# Tuning an antibody against an AbrB/MazE/SpoVT family protein

The target is an AbrB/MazE/SpoVT family DNA-binding domain-containing protein from Methanosarcinales.

Target sequence, possibly a single domain: MVDNEVKDFINREDRDFRVCTSCSGPVLVPLDMARAKPSDIEIKVGDNTLFVSIVMARYTRRIHKSMLDQYMWLLENGQGCELD

Starting antibody Fv, with heavy (H:) and light (L:) chains each numbered sequentially: VH: EVQLQESGPSLVKPSQTLSLTCSVTGDSITSKHVSWIRKFPGNKLEYMGYITKSGDTFYHPSLKSRISITRDTSKNQYYLQLNSVTTEDTATYYCARGSMLYWGQGTSVTVSS VL: DIVLTQSPATLSVTPGDSVSLSCRASQSLDFLLHWYQQKSHESPRLLIKYIKIRMSGIPSRFSGSGSGTDFTLSINSVETEDFGMYFCQQRLSDFVTFGGGTKLEIK

Every structure and binding outcome here is a prediction, with no affinity measurement behind it.

## L:p.Tyr50Asp

What happens when a small acid replaces the aromatic L:Tyr50 in CDR-L2? Predicted affinity is lower. Neither design can be placed reliably on the target, so contacts cannot explain the drop. The starting design remains the current lead.

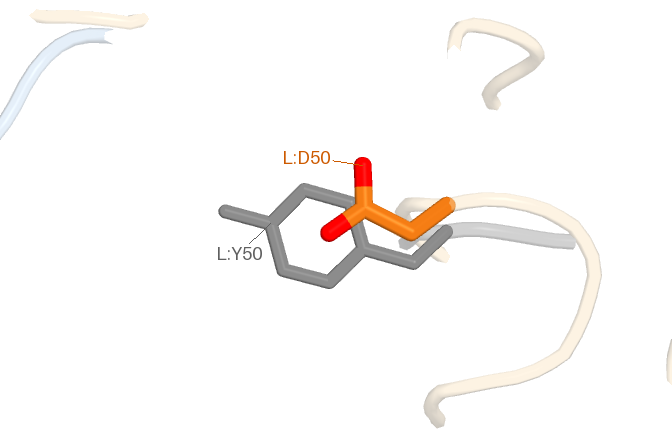
L:p.Tyr50Asp, with the old binder laid onto the new pose, the old side chain gray and the new one orange; target residues, blue in close-ups, are too distant to appear. In every panel, a dashed line is a polar contact in that particular model; the description keeps to bonds found in a majority of the models.

## L:p.Phe31Tyr

Does adding a hydroxyl to L:Phe31 in CDR-L1 matter? It does: predicted affinity is higher. The antibody now adopts a credible pose, with L:Tyr31 resting against target Asp69 and Met72 and hydrogen bonding to Asp69. Phenylalanine's side chain cannot donate that bond, which plausibly anchors the ring on this helix. The candidate becomes the current lead.

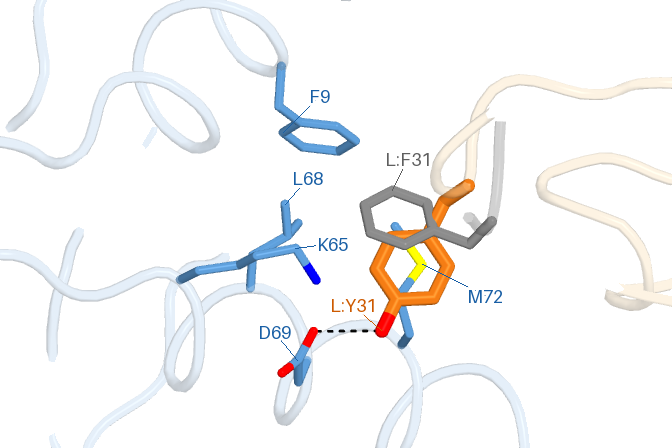
L:p.Phe31Tyr beside target Phe9, Lys65, Leu68, Asp69 and Met72.

## L:p.Asp94Ser

What if serine removes the charge of L:Asp94 in CDR-L3? Predicted affinity stays about the same. The salt bridge to target Arg12 disappears, as does the backbone hydrogen bond from L:Ser93 to that residue, and the new serine finds no lasting partner. These links apparently contribute little overall. The change is not kept.

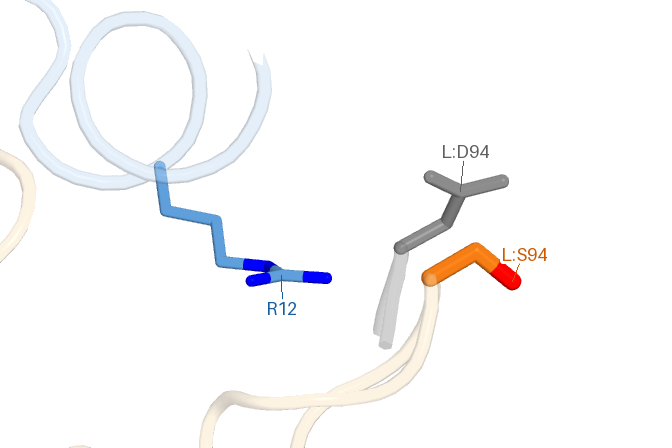
L:p.Asp94Ser near target Arg12.

## H:p.Ser54Asp

How does aspartate fare in place of H:Ser54 in CDR-H2? The candidate has lower predicted affinity. Serine hydrogen bonds to Asp47 in a target loop, whereas with aspartate the pose becomes uncertain. Repulsion between neighboring acids is a likely cause, and the current lead stands.

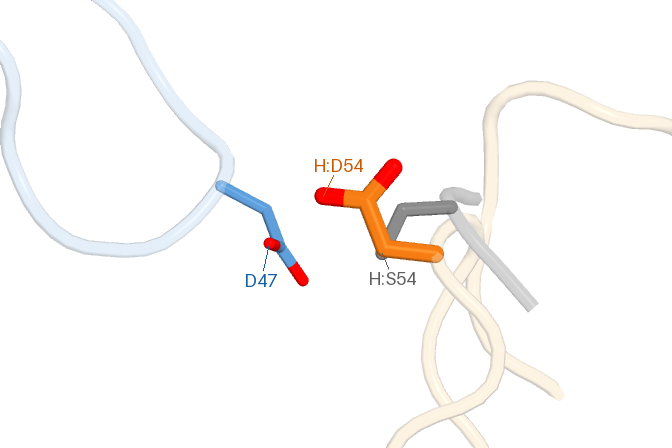
H:p.Ser54Asp near target Asp47.

## L:p.Tyr31Val

What comes of trading L:Tyr31 for a compact, branched valine? Predicted affinity is lower, and no dependable pose remains. Valine has no hydroxyl to offer target Asp69 and is probably too short to reproduce the ring's contact with Met72. Tyrosine stays.

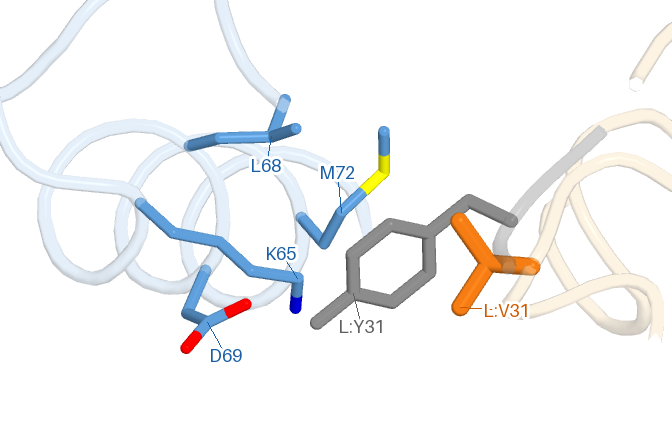
L:p.Tyr31Val laid onto the earlier design's pose, with target Lys65, Leu68, Asp69 and Met72.

## H:p.His33Arg

How does arginine compare with H:His33 in CDR-H1? It gives higher predicted affinity. Histidine touches and hydrogen bonds to target Asp14. Arginine still lies against that loop residue, but forms a salt bridge with it and a hydrogen bond to the backbone of target Asn11. Its reach and positive charge seem to suit the site.

Meanwhile, L:Ser93 and L:Asp94 lose their links to target Arg12, again suggesting that these are dispensable. The change is carried forward.

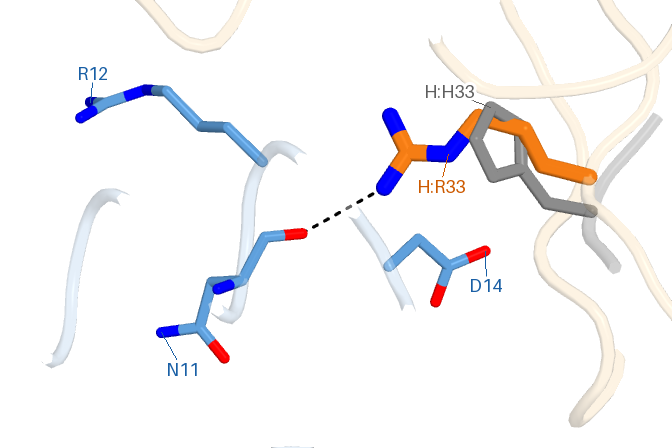
H:p.His33Arg with target Asn11, Arg12 and Asp14.

## H:p.Thr52Ser

Does trimming a methyl group from H:Thr52 in CDR-H2 make a difference? Yes, predicted affinity is higher with serine. Both side chains only graze target Asp47, so their own contacts do not explain it. However, H:Asp56 no longer sits close to that acid, and the benefit may come indirectly from eased repulsion. This candidate is now the current lead.

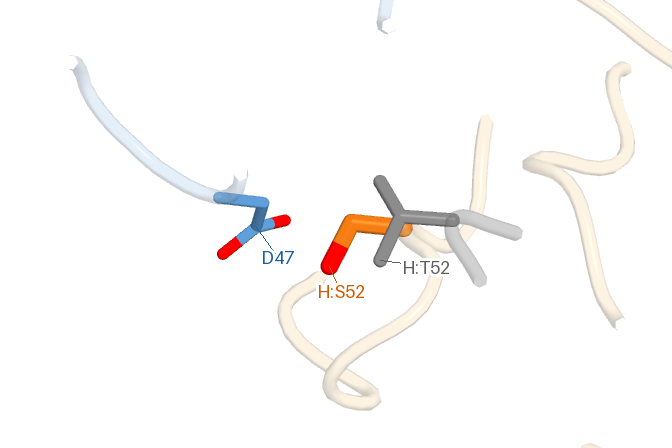
H:p.Thr52Ser beside target Asp47.

## L:p.Ile53Met

What follows when L:Ile53 in CDR-L2 becomes methionine, another hydrophobic residue? Predicted affinity is much lower. Isoleucine nestles against target Leu75 and Glu76, while methionine keeps only Leu75. The stiffer, branched side chain may fit this helical surface better, though the lost contact hardly accounts for so large a drop. Isoleucine is retained.

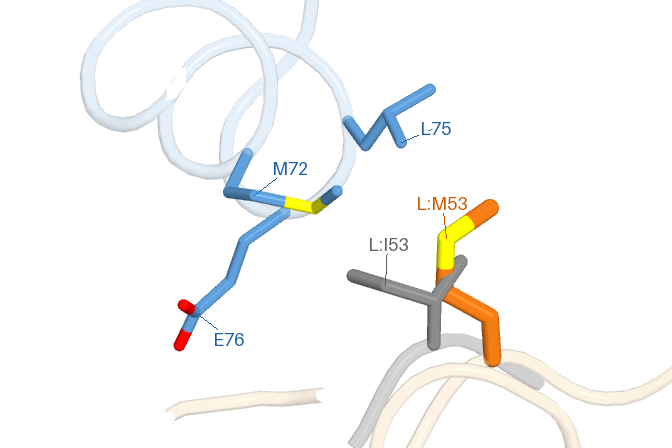
L:p.Ile53Met with target Met72, Leu75 and Glu76.

## L:p.Tyr50Arg

How does a positively charged arginine do in place of L:Tyr50? The result is far lower predicted affinity, with no trustworthy pose. In the current lead, tyrosine lies among target Phe9, Glu13, Met72 and Leu75 and hydrogen bonds to Glu13. Arginine could in principle pair with that glutamate, but the rest of the patch is nonpolar. Together with the earlier aspartate, this suggests that either charge is a poor substitute for the ring. The candidate is dropped.

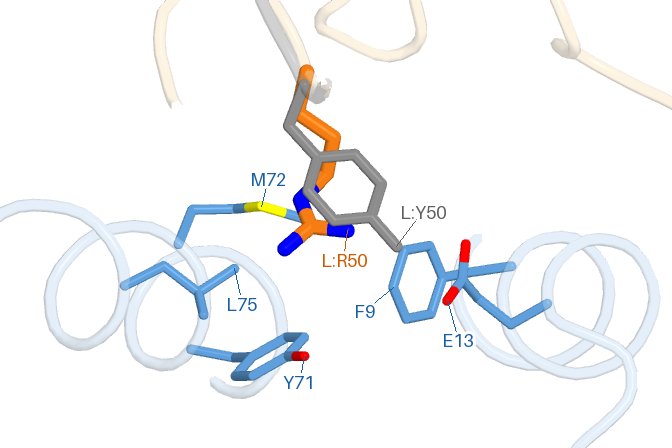
L:p.Tyr50Arg laid onto the earlier design's pose, with target Phe9, Glu13, Tyr71, Met72 and Leu75.

## H:p.Arg33Tyr + L:p.Tyr31Phe + L:p.Ser93Thr

What is the joint effect of tyrosine at H:33, phenylalanine at L:31 and threonine at L:93 in CDR-L3? Predicted affinity is much lower, and none of them is kept. H:Tyr33 still contacts target Asp14 but lacks the salt bridge and the bond to Asn11. L:Phe31 sits against target Phe9, Leu68 and Met72, giving up Asp69. L:Thr93, like serine, only skims target Arg12.

Elsewhere, H:Ser54 gains a backbone hydrogen bond to target Asp47, but L:Leu32 leaves Phe9, L:Tyr50 loses its packing against Glu13, and L:Arg91 loses its bond to the Arg12 backbone. The missing polar contacts at H:33 and L:31 are plausible causes, but no single change can be blamed.

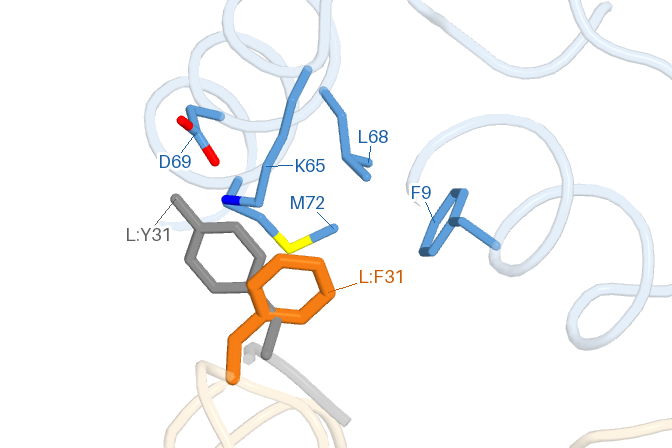
L:p.Tyr31Phe with target Phe9, Lys65, Leu68, Asp69 and Met72.

## L:p.Tyr50Phe

What if L:Tyr50 keeps its ring and sheds its hydroxyl? Predicted affinity is essentially unchanged. Phenylalanine holds on to target Phe9, Met72 and Leu75 while losing contact with Glu13, hydrogen bond included. Aromatic packing therefore looks like the main job of this position. The current lead keeps its tyrosine.

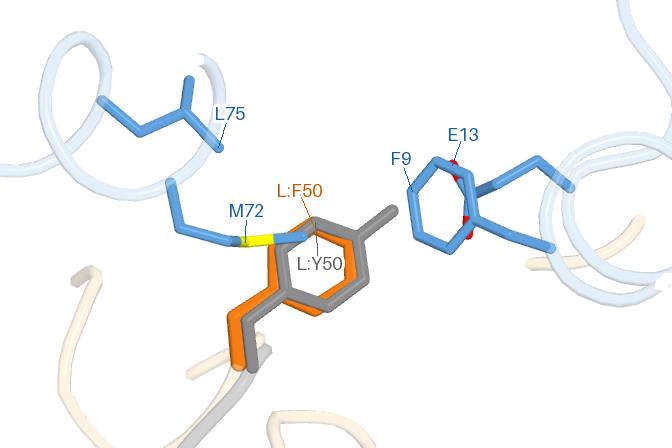
L:p.Tyr50Phe among target Phe9, Glu13, Met72 and Leu75.

## H:p.Arg33Val

Where does swapping H:Arg33 for valine leave the design? Its predicted affinity is lower. Valine bonds to target Asp14 through its backbone, but cannot supply arginine's salt bridge or its bond to Asn11. A new contact between L:Leu32 and target Arg12 apparently fails to compensate, and arginine stays.

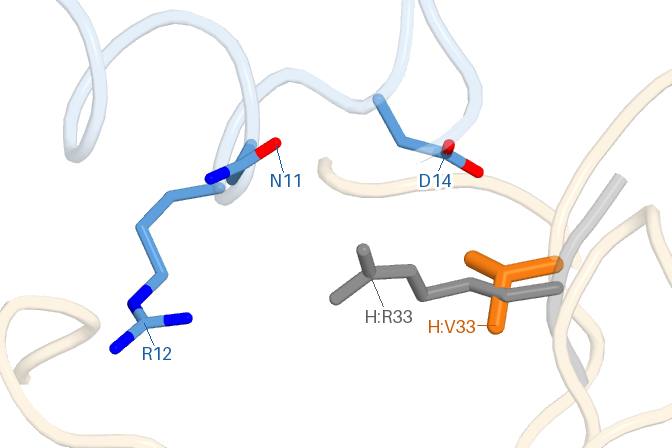
H:p.Arg33Val with target Asn11, Arg12 and Asp14.

## H:p.Ser99Pro + L:p.Tyr50Phe + L:p.Ser93Thr

How does proline at H:99 in CDR-H3 fare alongside phenylalanine at L:50 and threonine at L:93? Together they give higher predicted affinity. H:Pro99 stays against target Glu13 without serine's hydrogen bond to its backbone. L:Phe50 keeps the nonpolar patch but lets go of Glu13, and L:Thr93 still only brushes target Arg12. L:Arg91 also loses its bond to the Arg12 backbone.

These losses do not explain a gain. Proline might stiffen its loop in a useful shape, but it is never tested alone, and L:p.Tyr50Phe by itself is neutral. All three changes enter the current lead.

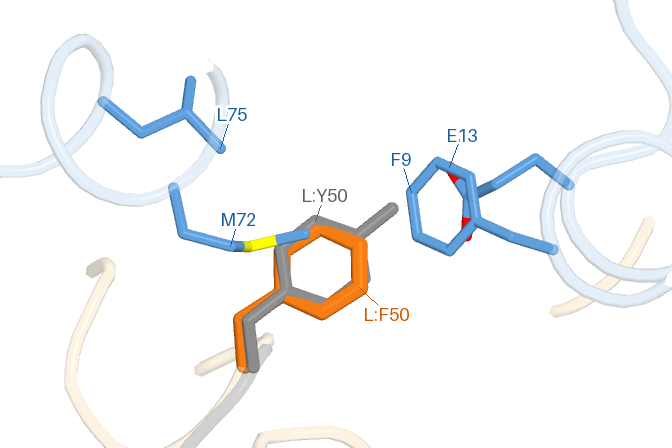
L:p.Tyr50Phe in the combined candidate, with target Phe9, Glu13, Met72 and Leu75.

## L:p.Leu32Ser

What does a small, polar serine do in place of L:Leu32 in CDR-L1? Predicted affinity comes out higher. Leucine leans on target Phe9, whereas serine makes no persistent contact. The salt bridge from H:Arg33 to target Asp14 also goes, along with the packing of H:Pro99 against Glu13 and of L:Tyr31 against Leu68. The contacts offer no reason for the improvement. This candidate becomes the current lead.

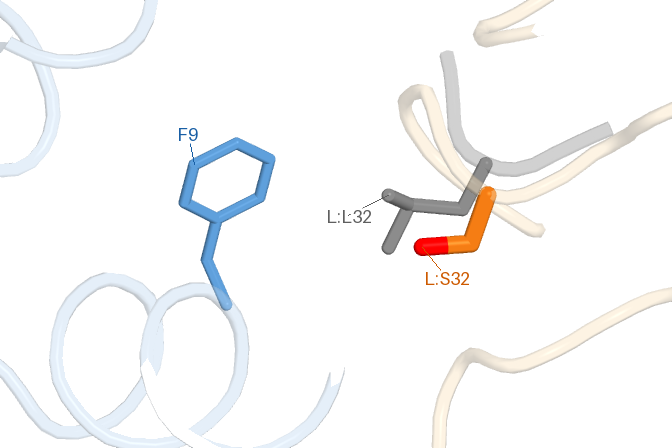
L:p.Leu32Ser near target Phe9.

## H:p.Arg33Ile

In this setting, what happens when isoleucine replaces H:Arg33? Predicted affinity is far lower. Isoleucine keeps the backbone hydrogen bond to target Asp14, adds packing there and removes a positive charge close to target Arg12, but it loses the bond to the Asn11 backbone.

The neighbors shift too. H:Lys53 trades its bond to the target Asp47 backbone for packing and a salt bridge with Asp14, and H:Lys32 loses its bond to the Asp14 backbone. H:Pro99 regains target Glu13, while L:Phe50, which touches it in the current lead, loses it. Every alternative tried at H:33 lacks the Asn11 bond, so that bond may matter more than a salt bridge to Asp14. Arginine is retained.

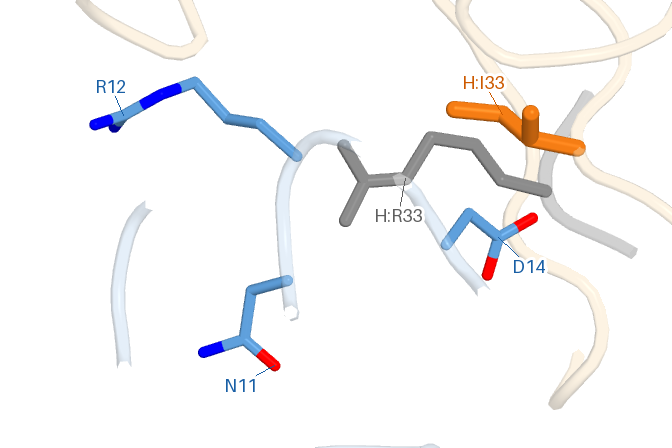
H:p.Arg33Ile with target Asn11, Arg12 and Asp14.

## The resulting design

The best design carries H:p.His33Arg + H:p.Thr52Ser + H:p.Ser99Pro + L:p.Phe31Tyr + L:p.Leu32Ser + L:p.Tyr50Phe + L:p.Ser93Thr. Its predicted affinity is far higher than the starting design's, and its interface is modelled with confidence.

Its sequence: VH: EVQLQESGPSLVKPSQTLSLTCSVTGDSITSKRVSWIRKFPGNKLEYMGYISKSGDTFYHPSLKSRISITRDTSKNQYYLQLNSVTTEDTATYYCARGPMLYWGQGTSVTVSS VL: DIVLTQSPATLSVTPGDSVSLSCRASQSLDYSLHWYQQKSHESPRLLIKFIKIRMSGIPSRFSGSGSGTDFTLSINSVETEDFGMYFCQQRLTDFVTFGGGTKLEIK

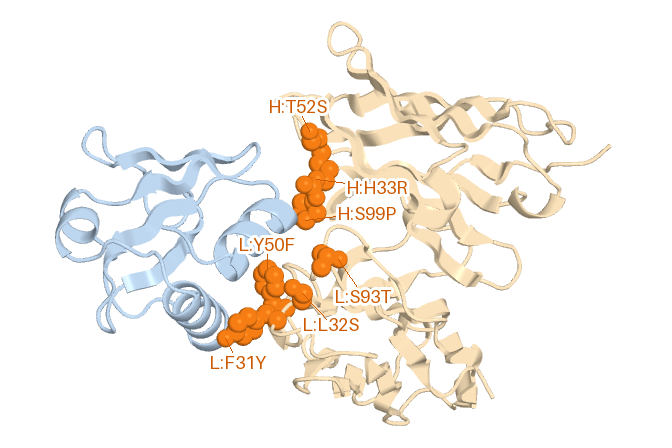
The whole final complex, with the target pale blue, the binder pale orange and side chains that differ from the start shown as orange spheres.

## What this target wants from a binder

On the target's helices, the predictions favor aromatic and branched side chains from the light chain. Tyrosine at L:31 covers target Met72 and hydrogen bonds to Asp69. Either phenylalanine or tyrosine at L:50 suits the patch of Phe9, Met72 and Leu75, and isoleucine at L:53 fits against Leu75 and Glu76.

In the heavy chain, they favor arginine at H:33, a long hydrogen bond donor that reaches the target Asn11 backbone, and small, neutral serines at H:52 and H:54, both of which end up bonded to target Asp47. Serine at L:32 is favored for unclear reasons, while H:Pro99 and L:Thr93 have support only in combination.

Charged residues complete the modelled interface. L:Asp30, L:Lys52 and L:Arg91 form salt bridges with target Lys65, Glu76 and Glu13 respectively, H:Lys32 hydrogen bonds to Asp14, and H:Lys53 to Asp47 and Asn48. None of these is tested by substitution. The bridge from L:Asp94 to target Arg12 is present again, although removing it earlier makes little difference.

The predictions argue against a charge at L:50, an acid at H:54, valine or loss of the hydroxyl at L:31, methionine at L:53 and branched hydrophobic residues at H:33.